Designing a minibinder against a VapC family toxin

A helical leucine, with other nonpolar side chains nearby, marks the binding site on this target, a type II toxin-antitoxin system VapC family toxin from Micrococcaceae. The starting binder is a helical protein of 94 residues. All structures and binding changes here come from a predictive model, not from measurement.

Target sequence: MIIYVDTSAALKLVVEETESTAVAEYLSTAAHEANHLVASMLLHTELHCAGKRRDLPAQLINTVLAGINLVDLARSDLLYAPAMPGKLHSADAIHLATAIRLQTDVLVAYDVELVTAATDARLKALSPGGPR

Starting binder: MPPYFQVILLLVKLRKLKREYGRGVTLRQIRRVIDEQVERASDEEERRVLEEFRREFERLARDASDDDAYDILKEIERLILAFLDRVYREAERQ

Predicted complex (target, then binder):
Amino acid sequence: MIIYVDTSAALKLVVEETESTAVAEYLSTAAHEANHLVASMLLHTELHCAGKRRDLPAQLINTVLAGINLVDLARSDLLYAPAMPGKLHSADAIHLATAIRLQTDVLVAYDVELVTAATDARLKALSPGGPR
Amino acid sequence: MPPYFQVILLLVKLRKLKREYGRGVTLRQIRRVIDEQVERASDEEERRVLEEFRREFERLARDASDDDAYDILKEIERLILAFLDRVYREAERQ
């Protein structure tokens, strides 16, 4: 499977929250079962900026990103993002457009609006350890 | 190259413990965090690495008291970061 990692999921790997153990287990297990963890370079920017705001070492952020295959954003991601279902903020819309372009089987995310939009776009979404 | 998200999460939990308790942290608190992370580890490679950090903690704690716990916590954090730095450098070469 191809699994797209949204910034909300990646952040739980560097900031302990209720869902952190579940998402770390899900993503580690998936990678060891020959599944592909993917995201775009937007994740790189968002995770480093979030880490800086929280005074996290950049080395910690880099080790999380090293476990995820980061692809370049395409111009088409930005062009298609406004057409995504729902009323997503720009970053979430770009994430969804990129996940669709990469032919992702599962989006791992925690933002309800993004999860709903992915489902409306017929992309399976999971929130490990989150509400049912 | 397999990710080390469960090892990263141990570091995150230890940093949270250090932030919450500072020099008031105890050896029991540190041990509990490490032991729980080892027991929850689903991946054999990550479990093996986590067990190495548990062994190093127990070596440092053997003749220590809670007065030493903060410095031991910092040393374990340093060892985890050094491990992750090595993993990151290997991924860059590939």

Each mutant is made from the template, meaning the best design so far, and is compared with it.

What does P3->D/Y88->I do to the starting binder? Computed binding goes down. The binder's loop residue P3 rests on target A31, whereas aspartate only grazes that area. In binder helix 4, isoleucine keeps the tyrosine's contact with target N62 but trades A66 for T63. Binder P2 and S42 also lose their packing against target H32 and E25, respectively. Looser loop contacts may explain the decline, though neither substitution can be blamed alone.

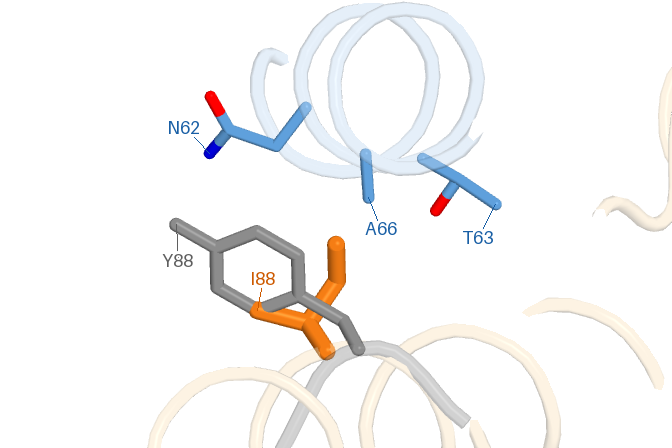
Y88->I beside target N62, T63 and A66, with the old side chain gray, the new one orange and target residues blue. Dashes in these pictures mark polar contacts in a single prediction; the text follows the consensus of the predictions, so the two can differ.

How does P3->K/V12->N fare? It is predicted to be damaging. Lysine keeps the contact with target A31 and adds G67. In binder helix 1, V12 lies against target V14, V15 and E16; asparagine retains V14 and hydrogen bonds to the L13 backbone. Among the losses elsewhere are the salt bridge from binder K16 to target E16 and the contact of binder F5 with target V64, which may outweigh the new bond.

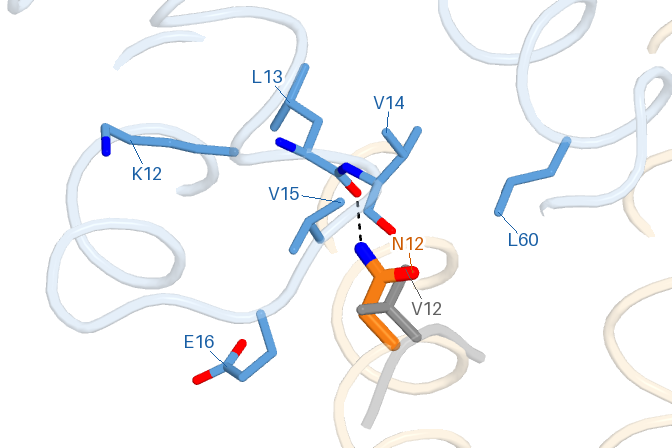
V12->N with target K12, L13, V14, V15, E16 and L60.

What about P3->S alone? This substitution is predicted to be tolerated, and the template stays as it is. Serine only brushes target S28, A31 and H32, while binder M1 gains a contact with target A66. Proline's rigid ring therefore seems dispensable here.

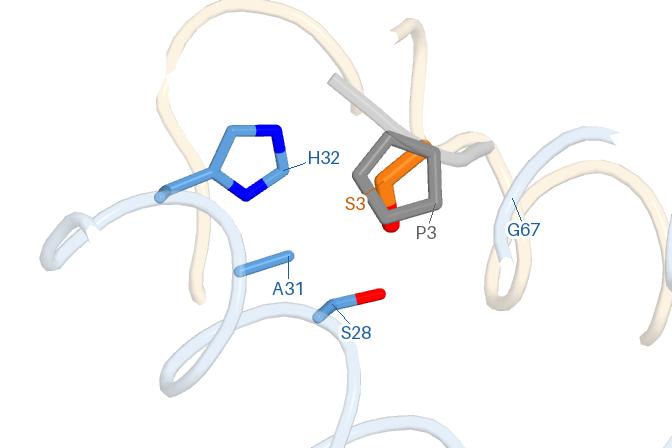
P3->S near target S28, A31, H32 and G67.

What follows from L11->Y/V12->S in helix 1? Computed binding goes up, and this mutant becomes the template. Binder L11 scarcely reaches target L60, but the larger tyrosine lies against both P57 and L60. Serine gives up valine's contacts with target V15 and E16 and hydrogen bonds to the backbone of L13 and V14. Binder I8 now meets target L60, and binder R15 shifts from target P57 to L56 and the R54 backbone. A broad ring on a nonpolar surface and a small hydroxyl beside accessible backbone are both plausible gains, but their shares cannot be separated.

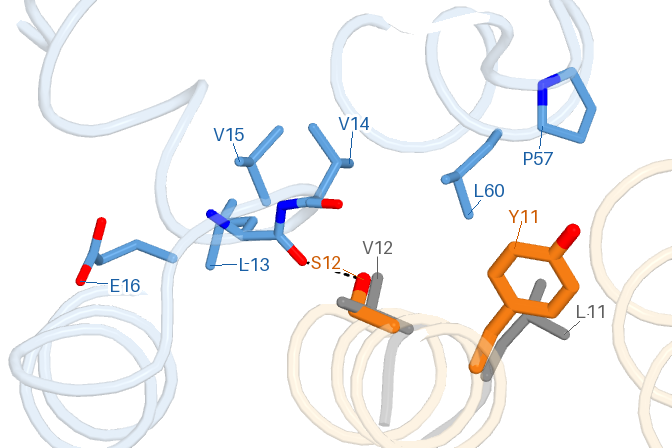
L11->Y/V12->S with target L13, V14, V15, E16, P57 and L60.

How does the template respond to F5->M/E46->W? Computed binding goes down sharply. In helix 1, F5 sits among target L13, A24, L27, S28, L37, V64 and G67, and methionine holds on to only L13 and L27. In helix 3, tryptophan loses the hydrogen bond from E46 to target S28 and finds no lasting partner. A flexible chain probably fills this largely hydrophobic pocket less well than a ring, although the missing bond may also count.

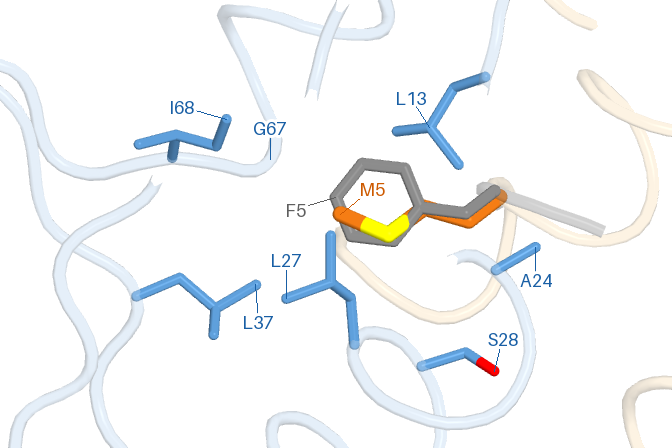
F5->M among target L13, A24, L27, S28, L37, G67 and I68.

What is the effect of I8->L? It is predicted to be damaging. Leucine keeps this helix 1 position in contact with target L13, L60, T63 and V64 and even adds V14, while binder Q6 loses target A24. The contacts do not readily explain the result. Branching at the beta carbon, next to the backbone, may fit this spot better than leucine's more distant fork.

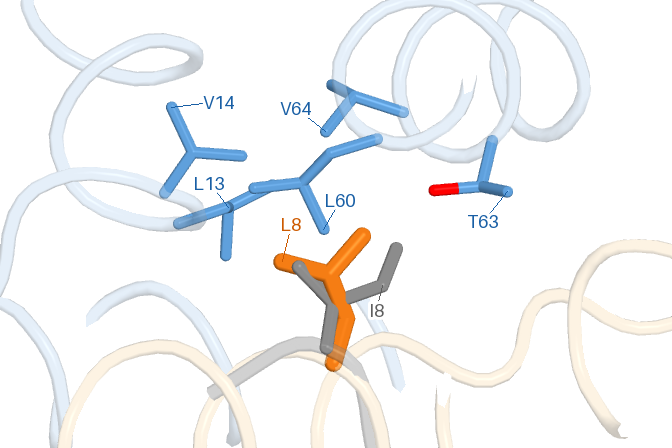
I8->L with target L13, V14, L60, T63 and V64.

Where does F5->L/Y88->Q lead? Computed binding goes down. Leucine touches only target L27 and S28, leaving the rest of the phenylalanine's pocket, and glutamine keeps target N62 but not A66. Binder Q6 loses contacts too, as does S42 its hydrogen bond to target T29. This suggests that hydrophobicity alone is not enough at position 5, though the second substitution may contribute.

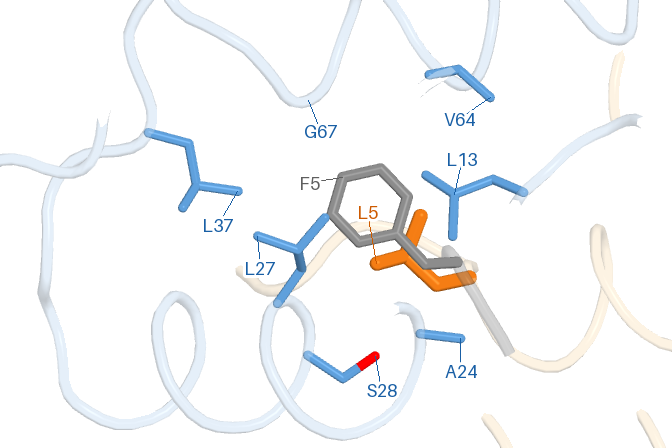
F5->L among target L13, A24, L27, S28, L37, V64 and G67.

What happens with Y88->H? Computed binding holds about level, and the substitution is not kept. The smaller ring stays against target N62 and lets go of A66, while binder R15 gains a hydrogen bond to the target D55 backbone. Tyrosine's reach to A66 appears to be worth little.

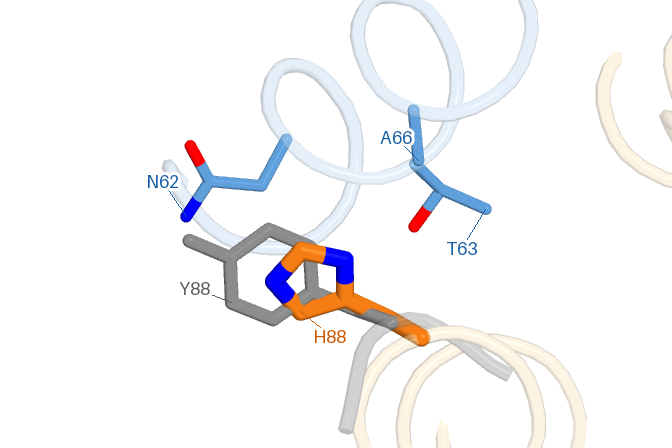
Y88->H beside target N62, T63 and A66.

How does M1->I, at the binder's N terminus, turn out? It is predicted to be tolerated, leaving the template unchanged. Methionine touches target A66, whereas isoleucine has no stable partner. Chain ends are often mobile, which may be why this contact is so easily spared.

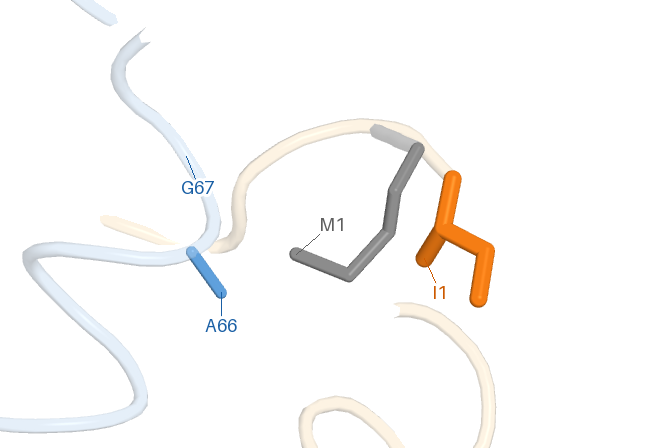
M1->I near target A66 and G67.

What does L9->F/K16->I do in helix 1? It is predicted to be severely damaging. In the template, L9 lies against target S20, T21 and A24, and K16 has no persistent contact. The mutant cannot be placed reliably on the target, so its contacts offer no explanation. Phenylalanine may be too bulky against that target helix, but this is conjecture, and removing the lysine could also matter.

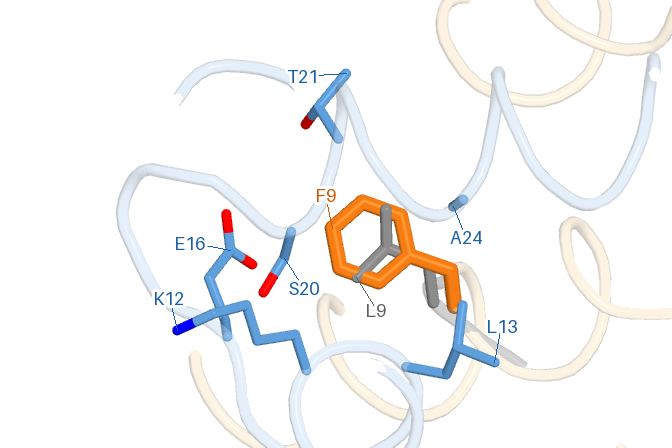
L9->F with target K12, L13, E16, S20, T21 and A24.

And P2->H, in the binder's opening loop? Computed binding is essentially unchanged, so the template stands. Histidine loses proline's contact with target H32, while hydrogen bonds appear from binder R15 to the target D55 backbone and from the binder L84 backbone to target T63. Either these compensate or the proline contributes little.

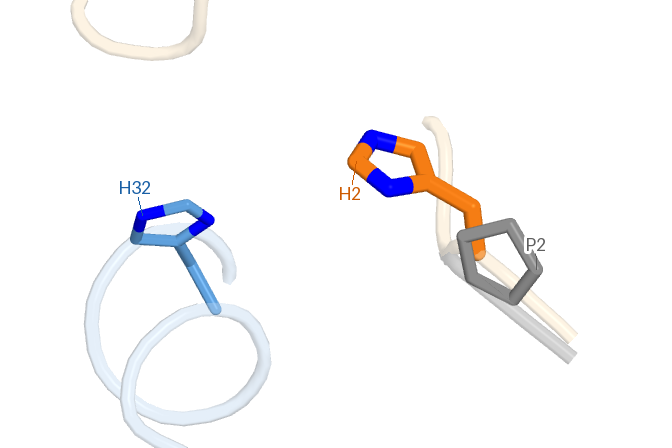
P2->H beside target H32.

What comes of Y88->L? It is predicted to be advantageous and joins Y11 and S12 in the template. Tyrosine touches target N62 and A66, whereas leucine settles against Q59, N62 and T63. Its shape may suit the carbon portions of these polar side chains. Isoleucine also reaches T63 in the earlier mutant, but the accompanying P3->D obscures its effect.

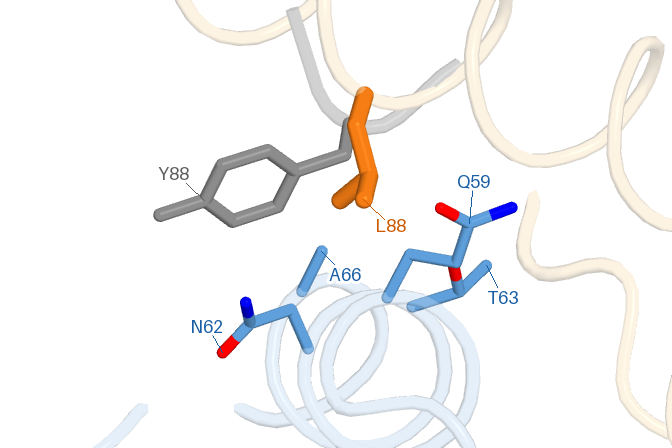
Y88->L with target Q59, N62, T63 and A66.

How does D67->E in helix 4 compare? It is predicted to be tolerated and is not carried forward. Neither acid makes lasting contact with the target, and the charge is preserved, so the interface presumably feels little difference.

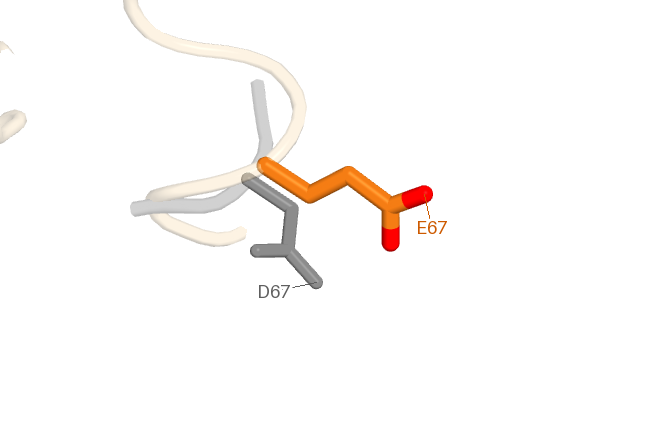
D67->E, with no target residue near enough to be drawn.

What about D85->N, in the same helix? Computed binding stays about the same, and the template is retained. Both side chains merely skim target Q59. Binder R15 gains a bond to the target D55 backbone, while binder L88 loses target Q59 and T63. That cautions against crediting leucine's advantage entirely to those contacts.

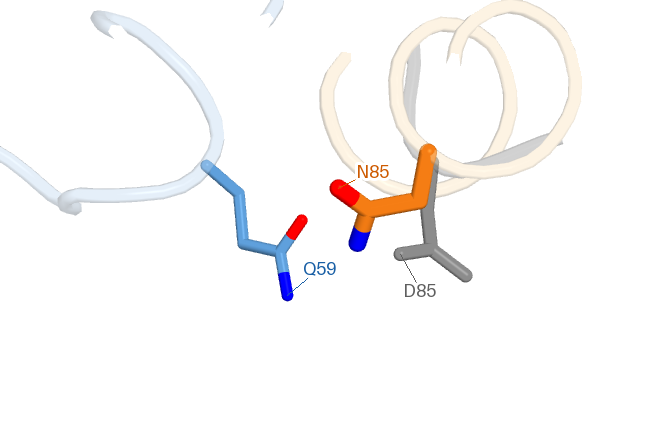
D85->N beside target Q59.

What is the result of F5->T/I8->A? Computed binding goes down steeply. Threonine touches target L13 and A24 and hydrogen bonds to the A24 backbone, but no longer reaches the rest of the F5 pocket. Alanine has only a faint hold on target L13, L60 and V64, and loses T63. Shrinking both side chains probably removes more buried surface than a hydrogen bond can repay.

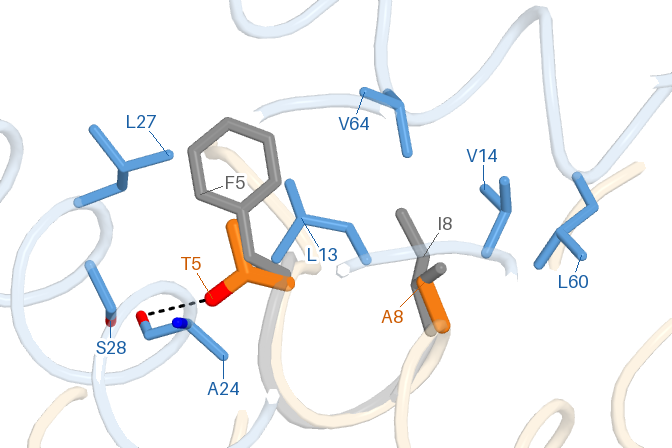
F5->T/I8->A with target L13, V14, A24, L27, S28, L60 and V64.

How does I8->T fare? Computed binding goes up, making this mutant the template. Threonine keeps isoleucine's contacts with target L60, T63 and V64, and replaces packing against L13 with a hydrogen bond to its backbone. Binder L9 gains a backbone-to-backbone bond with target L13 while losing T21 and A24, and binder S12 now reaches target V15. Threonine is beta-branched like isoleucine, unlike leucine or alanine, so it plausibly preserves the fit while adding a useful hydroxyl.

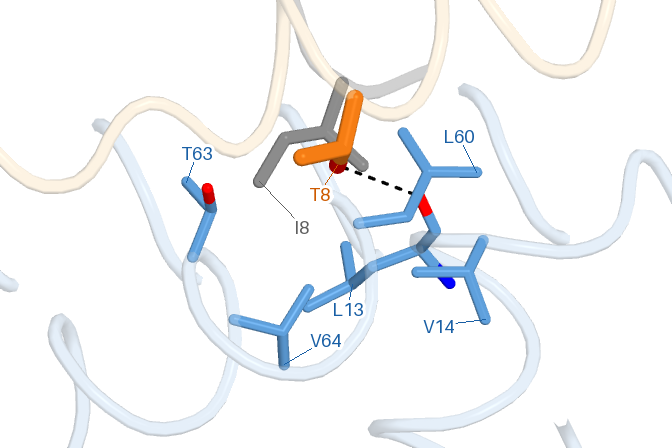
I8->T with target L13, V14, L60, T63 and V64.

The best design overall carries I8->T/L11->Y/V12->S/Y88->L. Its predicted binding is far better than that of the starting binder, and its interface is modelled with confidence.

Final binder: MPPYFQVTLLYSKLRKLKREYGRGVTLRQIRRVIDEQVERASDEEERRVLEEFRREFERLARDASDDDAYDILKEIERLILAFLDRVLREAERQ

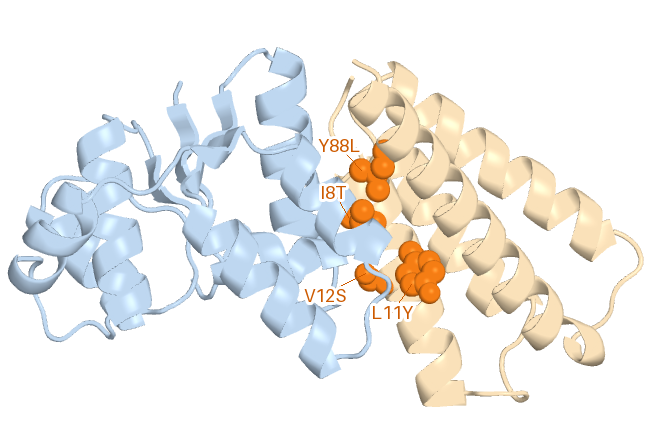
The final complex, with the target pale blue, the binder pale orange and side chains that differ from the start as orange spheres.

The predictions favor a binder whose first helix combines hydrophobic packing with hydrogen bonds to the target's backbone. Position 5 does best as phenylalanine, against target L13, L27, L37, V64 and G67. Position 8 favors a beta-branched residue, especially threonine, which can bond to the backbone of target L13. Tyrosine at 11 and serine at 12 are favored as a pair, the ring covering target P57 and L60 and the hydroxyl meeting the backbone at V14. In helix 4, leucine is preferred at 88, beside target Q59 and N62.

The single substitutions at binder positions 1, 2, 3, 67 and 85 make little computed difference. The predictions argue against leucine at 8 and, on the less certain evidence of paired substitutions, against nonaromatic residues at 5, alanine at 8, a charge at 3, asparagine at 12, and phenylalanine at 9 together with isoleucine at 16.